# Shaping a nanobody against a STAS/SEC14 domain-containing protein

Target, a STAS/SEC14 domain-containing protein from Desulfovibrionaceae: MSFDLLFEIRDGYVVGVVTGVIDTPEELLRKIRTMVHKGLDSHLTRFLMDERGLELRLDPHDIIQVADLLEEHNIQSMGGRSACLCNPRLMEQYRACETVYHNRSLSYRVFEREEEAVAWLMR

Starting nanobody, numbered sequentially along the chain: QVQLQESGGGLVQAGDSLRLSCAASGRTSIIYATGWFRQAPGKEREFVAGINRRDGSTHYADFVKGRFTISRDNVKNTVYLQMNSLKPEDTAVYYCAAAFLFLGNDWAESMGYWGQGTQVTVSS

A model of the two together, with the target as the first chain:
């Protein structure tokens, strides 16, 4: 499967809009690498990721693999912060990712409402 | 932000040696790997050598055949390419590049920042 990713720069953070399907760890890592590159190019470390149009088809083992590789690459040291908006049907799955990432010092939270996401992101 | 600056290029004769330097500045702790690439006139850019910042492991393209050595100085945040027994076919612009998230074994695809390049010209 595949996904599309579009970026918009706002004052102090990057907005990413993701649509389509991610069903392998490599696709998720490719999305994250693109985010890292965009952040470096724009000199921003805060992301609002609108994934309401994304079908994330990864099991917990896949998410752990991704998180472990990010930790190995010391991505947590970049001081990044990601607020995510997801399809409400997938909220339980997305919130499970919060714990996996948090345990590796990766700042990531899931929200239903954009205003709450932005408030947390800019705190 | 990360900046990469190549130096050490120039005009030499076949058989000579050159040492290229890639000095990194800014947030260098986020660099996972550094690679050297080259692009000759009319050719695709190609991988030359790479070094993993974390464990120091090195990787070389087949055409290097022991003539080139990649190394690092972590205090200076600099990666070197020692090029010995240079041949006219080594003539190219040499680029250093940094990977921040290294996926698979594809050095070129993993690079997220590229230096400006330094010219190496080897006359016969």

All structures and binding changes here are computed predictions rather than measurements.

## Round 1

The R27S+R54T+F102V variant is predicted to bind more weakly than its parent, the starting design. In the parent, binder Arg27 (CDR1) and Arg54 (CDR2) hydrogen-bond to the backbone of target Ser77 and Glu72, while the backbone of Phe102 (CDR3) bonds to target His73. The smaller replacements keep none of these bonds. Binder Tyr32 and Leu101 also lose contacts, suggesting a wider shift in fit. The parent stays.

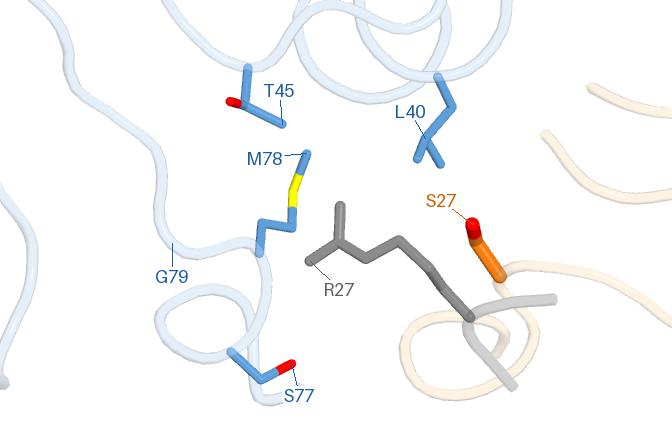
R27S near target Ser77 and Met78, with the old side chain gray, the new one orange and target residues blue. The close-ups each come from a single predicted structure, whose polar contacts are dashed; the text follows the consensus of the predictions, so the two can differ.

## Round 2

For R27W+I30T+L103E, predicted binding deteriorates sharply, and the variant is dropped. No reliable pose emerges, so only the parent's contacts offer clues. Besides removing Arg27, the mutations put polar groups at two greasy contacts: binder Ile30 lies against target Leu40 and Met78, and binder Leu103 against target Leu29, Arg30 and Arg33. Glutamate might seem suited to those arginines, but their long carbon stems also offer a surface for leucine.

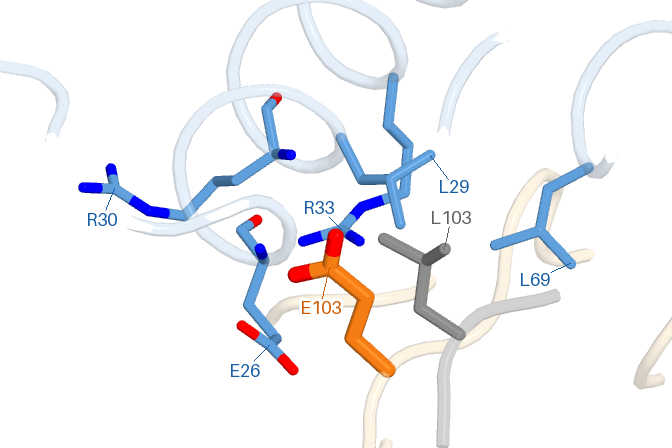
L103E beside target Leu29, Arg30 and Arg33.

## Round 3

The computed result for Y32Q+F100S+L101Q is much weaker binding, with no dependable placement on the target. In the parent, binder Tyr32 bonds to target Glu72 and rests on His73, Phe100 covers target Leu40, and Leu101 nestles among target Ile32, Arg33, Leu70 and His73. Making all three smaller or more polar plausibly strips away the interface's hydrophobic center. The parent stands.

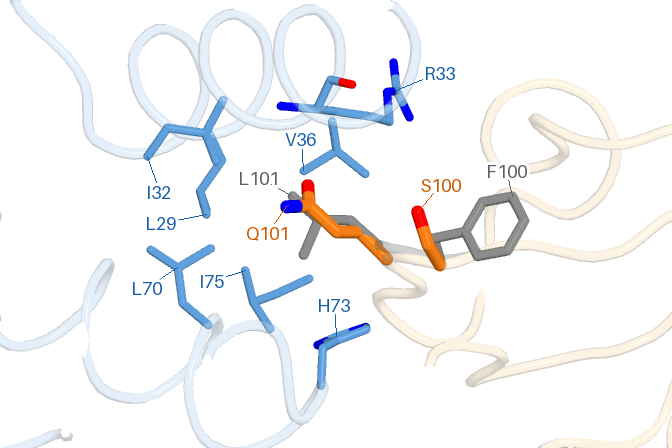
L101Q and F100S laid onto the parent's pose, near target Ile32, Val36, Leu70 and His73.

## Round 4

The model says R27K+I30T+R54Y greatly weakens the interface, and it cannot settle on a pose. Lysine keeps the charge of binder Arg27 but lacks its branched hydrogen-bonding head, and tyrosine may not reproduce the bond from Arg54 to the target backbone. I30T recurs from round 2, making lost hydrophobic contact a suspect, though it is never tested alone. Nothing is carried forward.

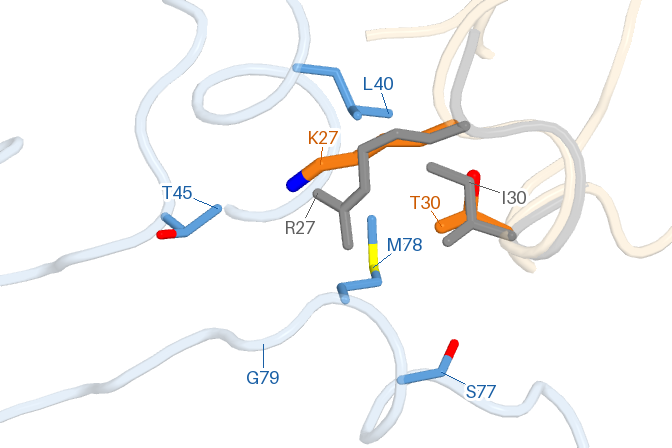
I30T and R27K laid onto the parent's pose, near target Leu40, Ser77 and Met78.

## Round 5

Variant F100V+F102L+G112P gives a large predicted gain in affinity and becomes the parent. Within CDR3, Val100 contacts target Met78 as well as Leu40, and Leu102 preserves the backbone bond to target His73. Where Gly112 only grazed target His37, proline sits against both His37 and Leu40 and may also stiffen the loop. Binder Tyr113 now reaches Leu40 too.

Fuller coverage of this hydrophobic patch apparently outweighs two losses: binder Ile30 leaves target Met78, and binder Glu109 loses its salt bridge to target Arg33.

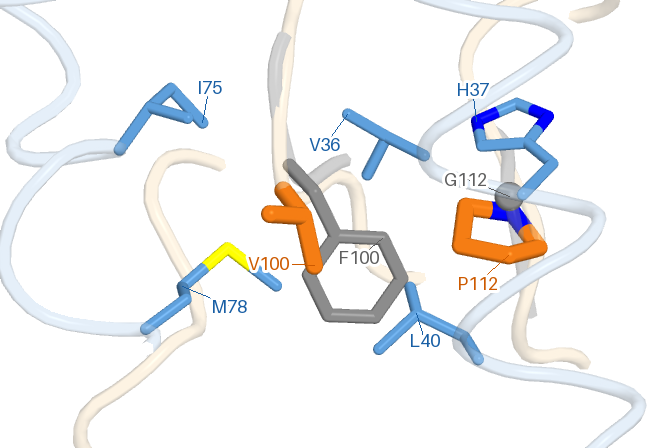
F100V and G112P among target His37, Leu40 and Met78.

## Round 6

The N52L+Y113F variant is predicted to bind more strongly than the parent, and replaces it. Binder position 52, in CDR2, makes no lasting target contact with either residue. Phe113 lies on target Leu40 as tyrosine did, without a hydroxyl that this nonpolar contact may not need. Binder Arg54 also gains a salt bridge to target Glu72, but the contacts do not reveal which mutation is responsible.

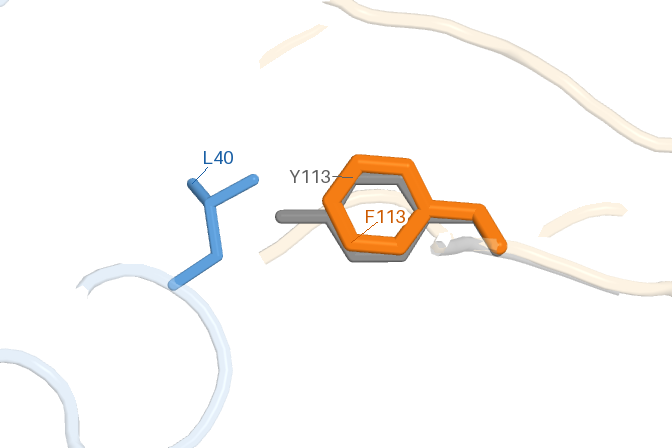
Y113F beside target Leu40.

## Round 7

For L103D+S110Y+P112D, modelled binding falls steeply, so the parent is kept. Binder Asp103 retains contact with target Leu29 but loses Arg30 and Arg33. Tyr110 leans on target Arg33 where serine made a hydrogen bond, and the salt bridge from binder Asp106 to that arginine disappears. Asp112 bonds to target His37 but brings a charge against Leu40, while binder Leu101 loses target Leu70. The new hydrogen bond seems poor compensation for the lost packing and pairing.

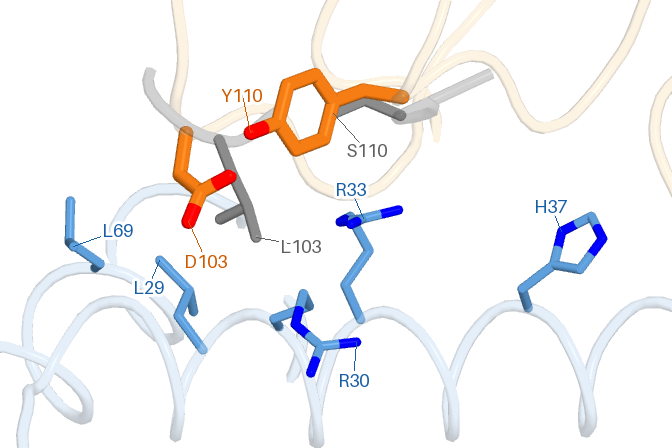
L103D and S110Y near target Leu29, Arg30 and Arg33.

## Round 8

Computed binding for L101A+D106K+S110A is far weaker, with no trustworthy pose. Alanine removes most of binder Leu101, which reaches target Ile32 and Leu70. The other mutations remove polar partners of target Arg33: Ser110 loses its hydroxyl, and Asp106 becomes a potentially repulsive lysine. Either kind of loss could matter, and the variant is discarded.

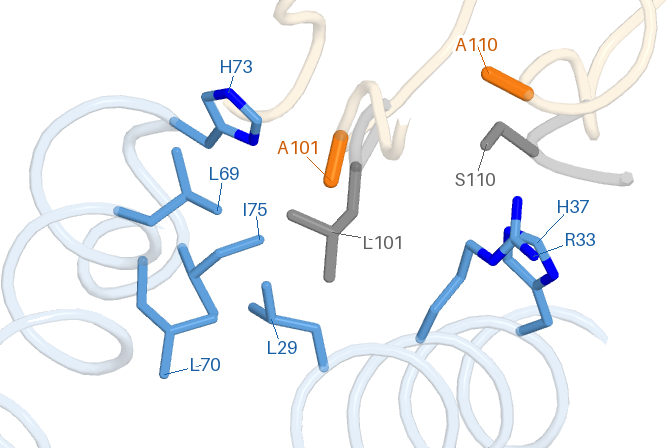
L101A and S110A near target Arg33, Leu70 and His73.

## Round 9

According to the model, L102Y+E109G weakens the interface, leaving the parent in place. Binder Tyr102 keeps the backbone bond to target His73. Gly109 even gains a backbone bond to target Arg33, which glutamate only brushed. The contacts do not explain the decline, although glycine may loosen the loop and removes a negative charge near the arginine.

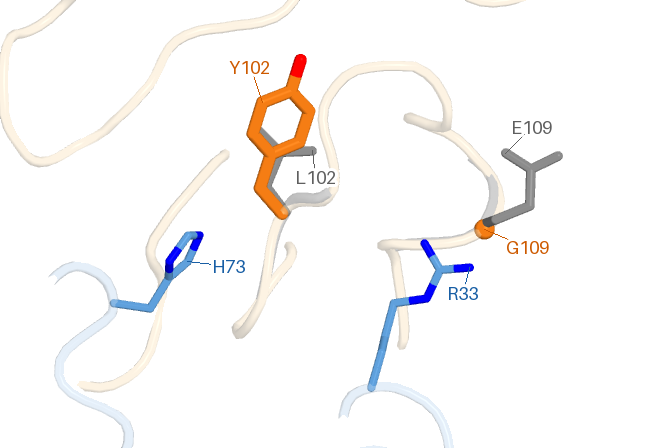
E109G and L102Y with target Arg33 and His73.

## Round 10

Variant Y32L+V100L+F113S shows a large predicted loss of affinity and is set aside without a credible pose. It removes the binder's aromatic rings from target His73 (Tyr32) and Leu40 (Phe113). Leucine at binder position 100 may also fit differently against target Leu40 and Met78, but it is unlikely to be simply too big, since the starting design accommodates phenylalanine there.

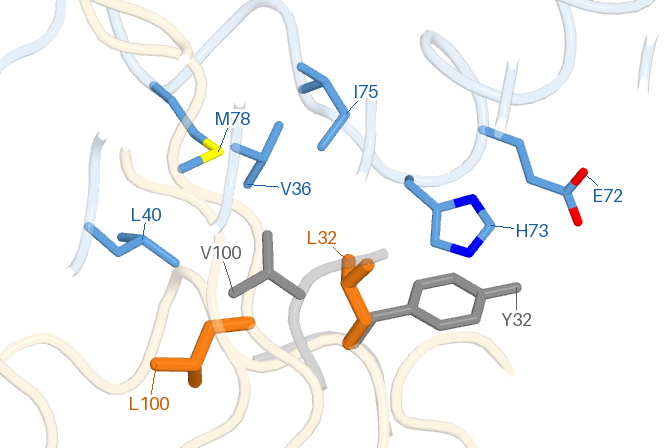
V100L and Y32L laid onto the parent's pose, near target Leu40, His73 and Met78.

## Round 11

The L103I+D106L variant is predicted to bind less well than the parent, which is retained. Binder Ile103 touches the same target residues as leucine: Leu29, Arg30 and Arg33. Leu106, however, gives up the aspartate's salt bridge to target Arg33 and finds no stable contact in return. That lost pairing is the likelier cause, though isoleucine's different shape could contribute.

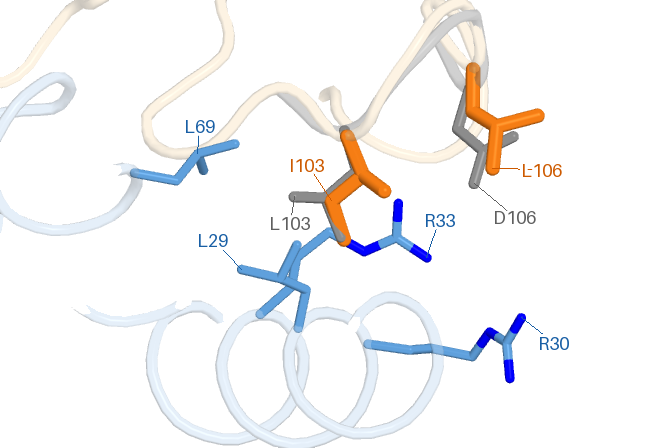
L103I and D106L near target Leu29, Arg30 and Arg33.

## Round 12

For D55S+N105E+S110D, predicted binding improves, and the variant becomes the parent. Binder Glu105 forms a salt bridge to target Arg30, whereas asparagine had no steady partner. Asp110 turns serine's hydrogen bond with target Arg33 into a salt bridge, and binder Glu109 pairs with Arg33 again. Position 55 of the binder remains without a stable contact.

Binder Asp106 and Arg54 lose their bridges to target Arg33 and Glu72. On balance, acids seem to suit the two target arginines when they supplement the packing of binder Leu103.

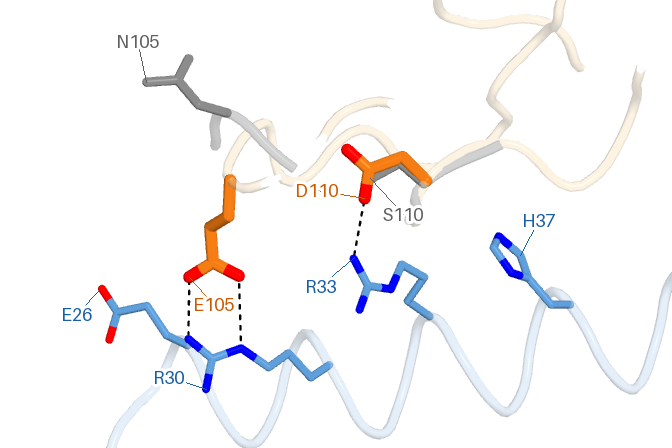
S110D and N105E with target Arg30 and Arg33.

## Round 13

Computed binding for V100F+L102V+P112D is much weaker, and no convincing pose is found. The mutations remove binder Val100 and Pro112, which together cover target His37, Leu40 and Met78. They also put valine at binder position 102, where in round 1 it lacked the backbone bond to target His73. The parent remains.

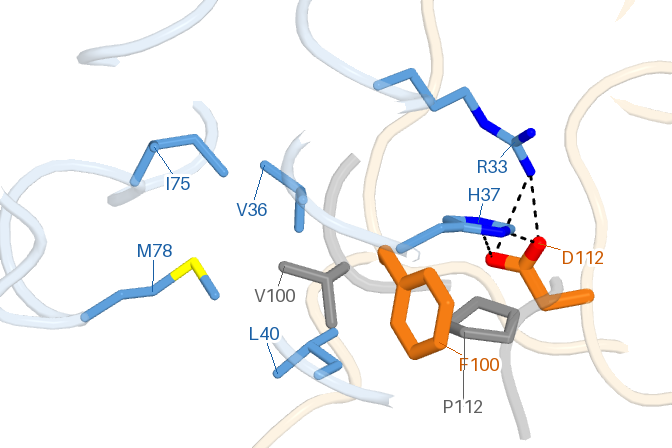
V100F and P112D near target His37, Leu40 and Met78.

## Round 14

The model indicates that V100F+L103I+P112D weakens the interface, so it is not adopted. Binder Phe100 spreads over target Arg33, Val36, His37 and Met78, Asp112 bonds to Arg33 and His37, and Ile103 additionally reaches target Glu26. Yet positions 100 and 112 both leave target Leu40, binder Leu101 loses target Ile32, and binder Glu105 loses target Arg30. The new contacts seem to come at the expense of more useful ones.

The decline is milder than in round 13, which shares two of these mutations. This casts suspicion on L102V, although the variants also differ at position 103.

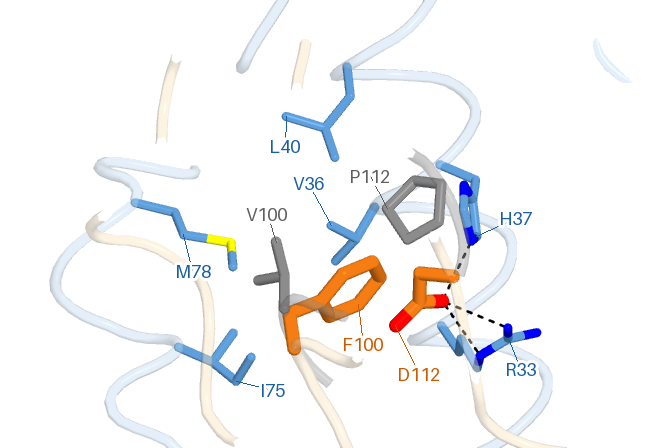
V100F and P112D among target Arg33, Val36, His37 and Leu40.

## Round 15

Variant L101A+L103Q brings a large predicted loss of affinity, with no well-defined pose, and is dropped. It shrinks the binder leucine that contacts target Ile32 and Leu70, and replaces the one on target Leu29 with a polar residue. The salt-bridging acids remain, which suggests that they cannot hold the interface without this hydrophobic pair.

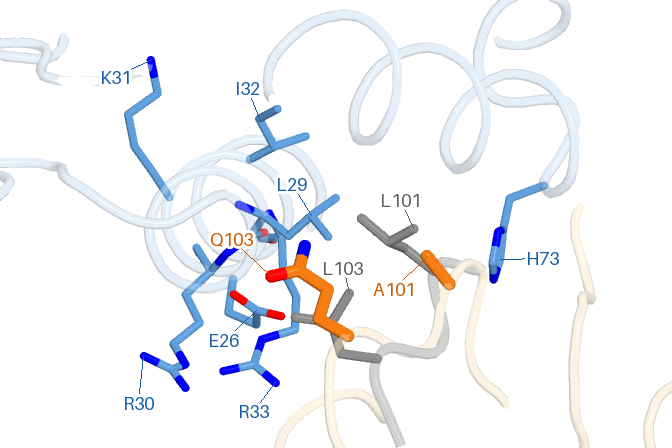
L101A and L103Q laid onto the parent's pose, near target Leu29, Ile32, Arg33 and His73.

## What this target wants

The best design comes from round 12 and carries N52L+D55S+F100V+F102L+N105E+S110D+G112P+Y113F. Its modelled interface is confident, and it is predicted to bind far better than the starting design.

Final sequence: QVQLQESGGGLVQAGDSLRLSCAASGRTSIIYATGWFRQAPGKEREFVAGILRRSGSTHYADFVKGRFTISRDNVKNTVYLQMNSLKPEDTAVYYCAAAVLLLGEDWAEDMPFWGQGTQVTVSS

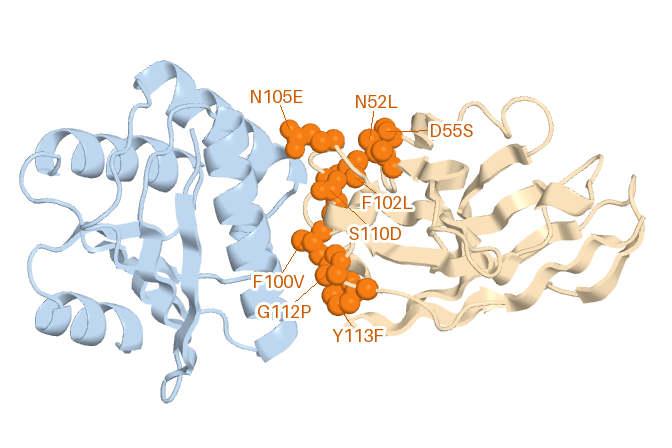
The final complex, with the target pale blue, the binder pale orange and side chains that differ from the start as orange spheres.

The predictions favor a hydrophobic CDR3 core, though every trend rests on combined mutations. Binder Leu101 contacts target Ile32, Arg33, Leu70 and His73, while Leu103 covers target Leu29, Arg30 and Arg33. Around target His37, Leu40 and Met78, the preferred binder set is compact Val100, rigid Pro112 and aromatic Phe113.

Target His73 is held by binder Tyr32, which also bonds to target Glu72, and by the backbone of position 102. Leucine, phenylalanine and tyrosine all preserve that backbone bond, with leucine in the best design. Beside the core, the predictions favor acids: binder Glu105 for target Arg30, and Glu109 and Asp110 for target Arg33.

They disfavor variants with small or polar residues at binder positions 101 and 103, valine at 102 or aspartate at 112, and those that strip Arg33 of its acidic partners. Charge appears to help most when it leaves the hydrophobic packing intact.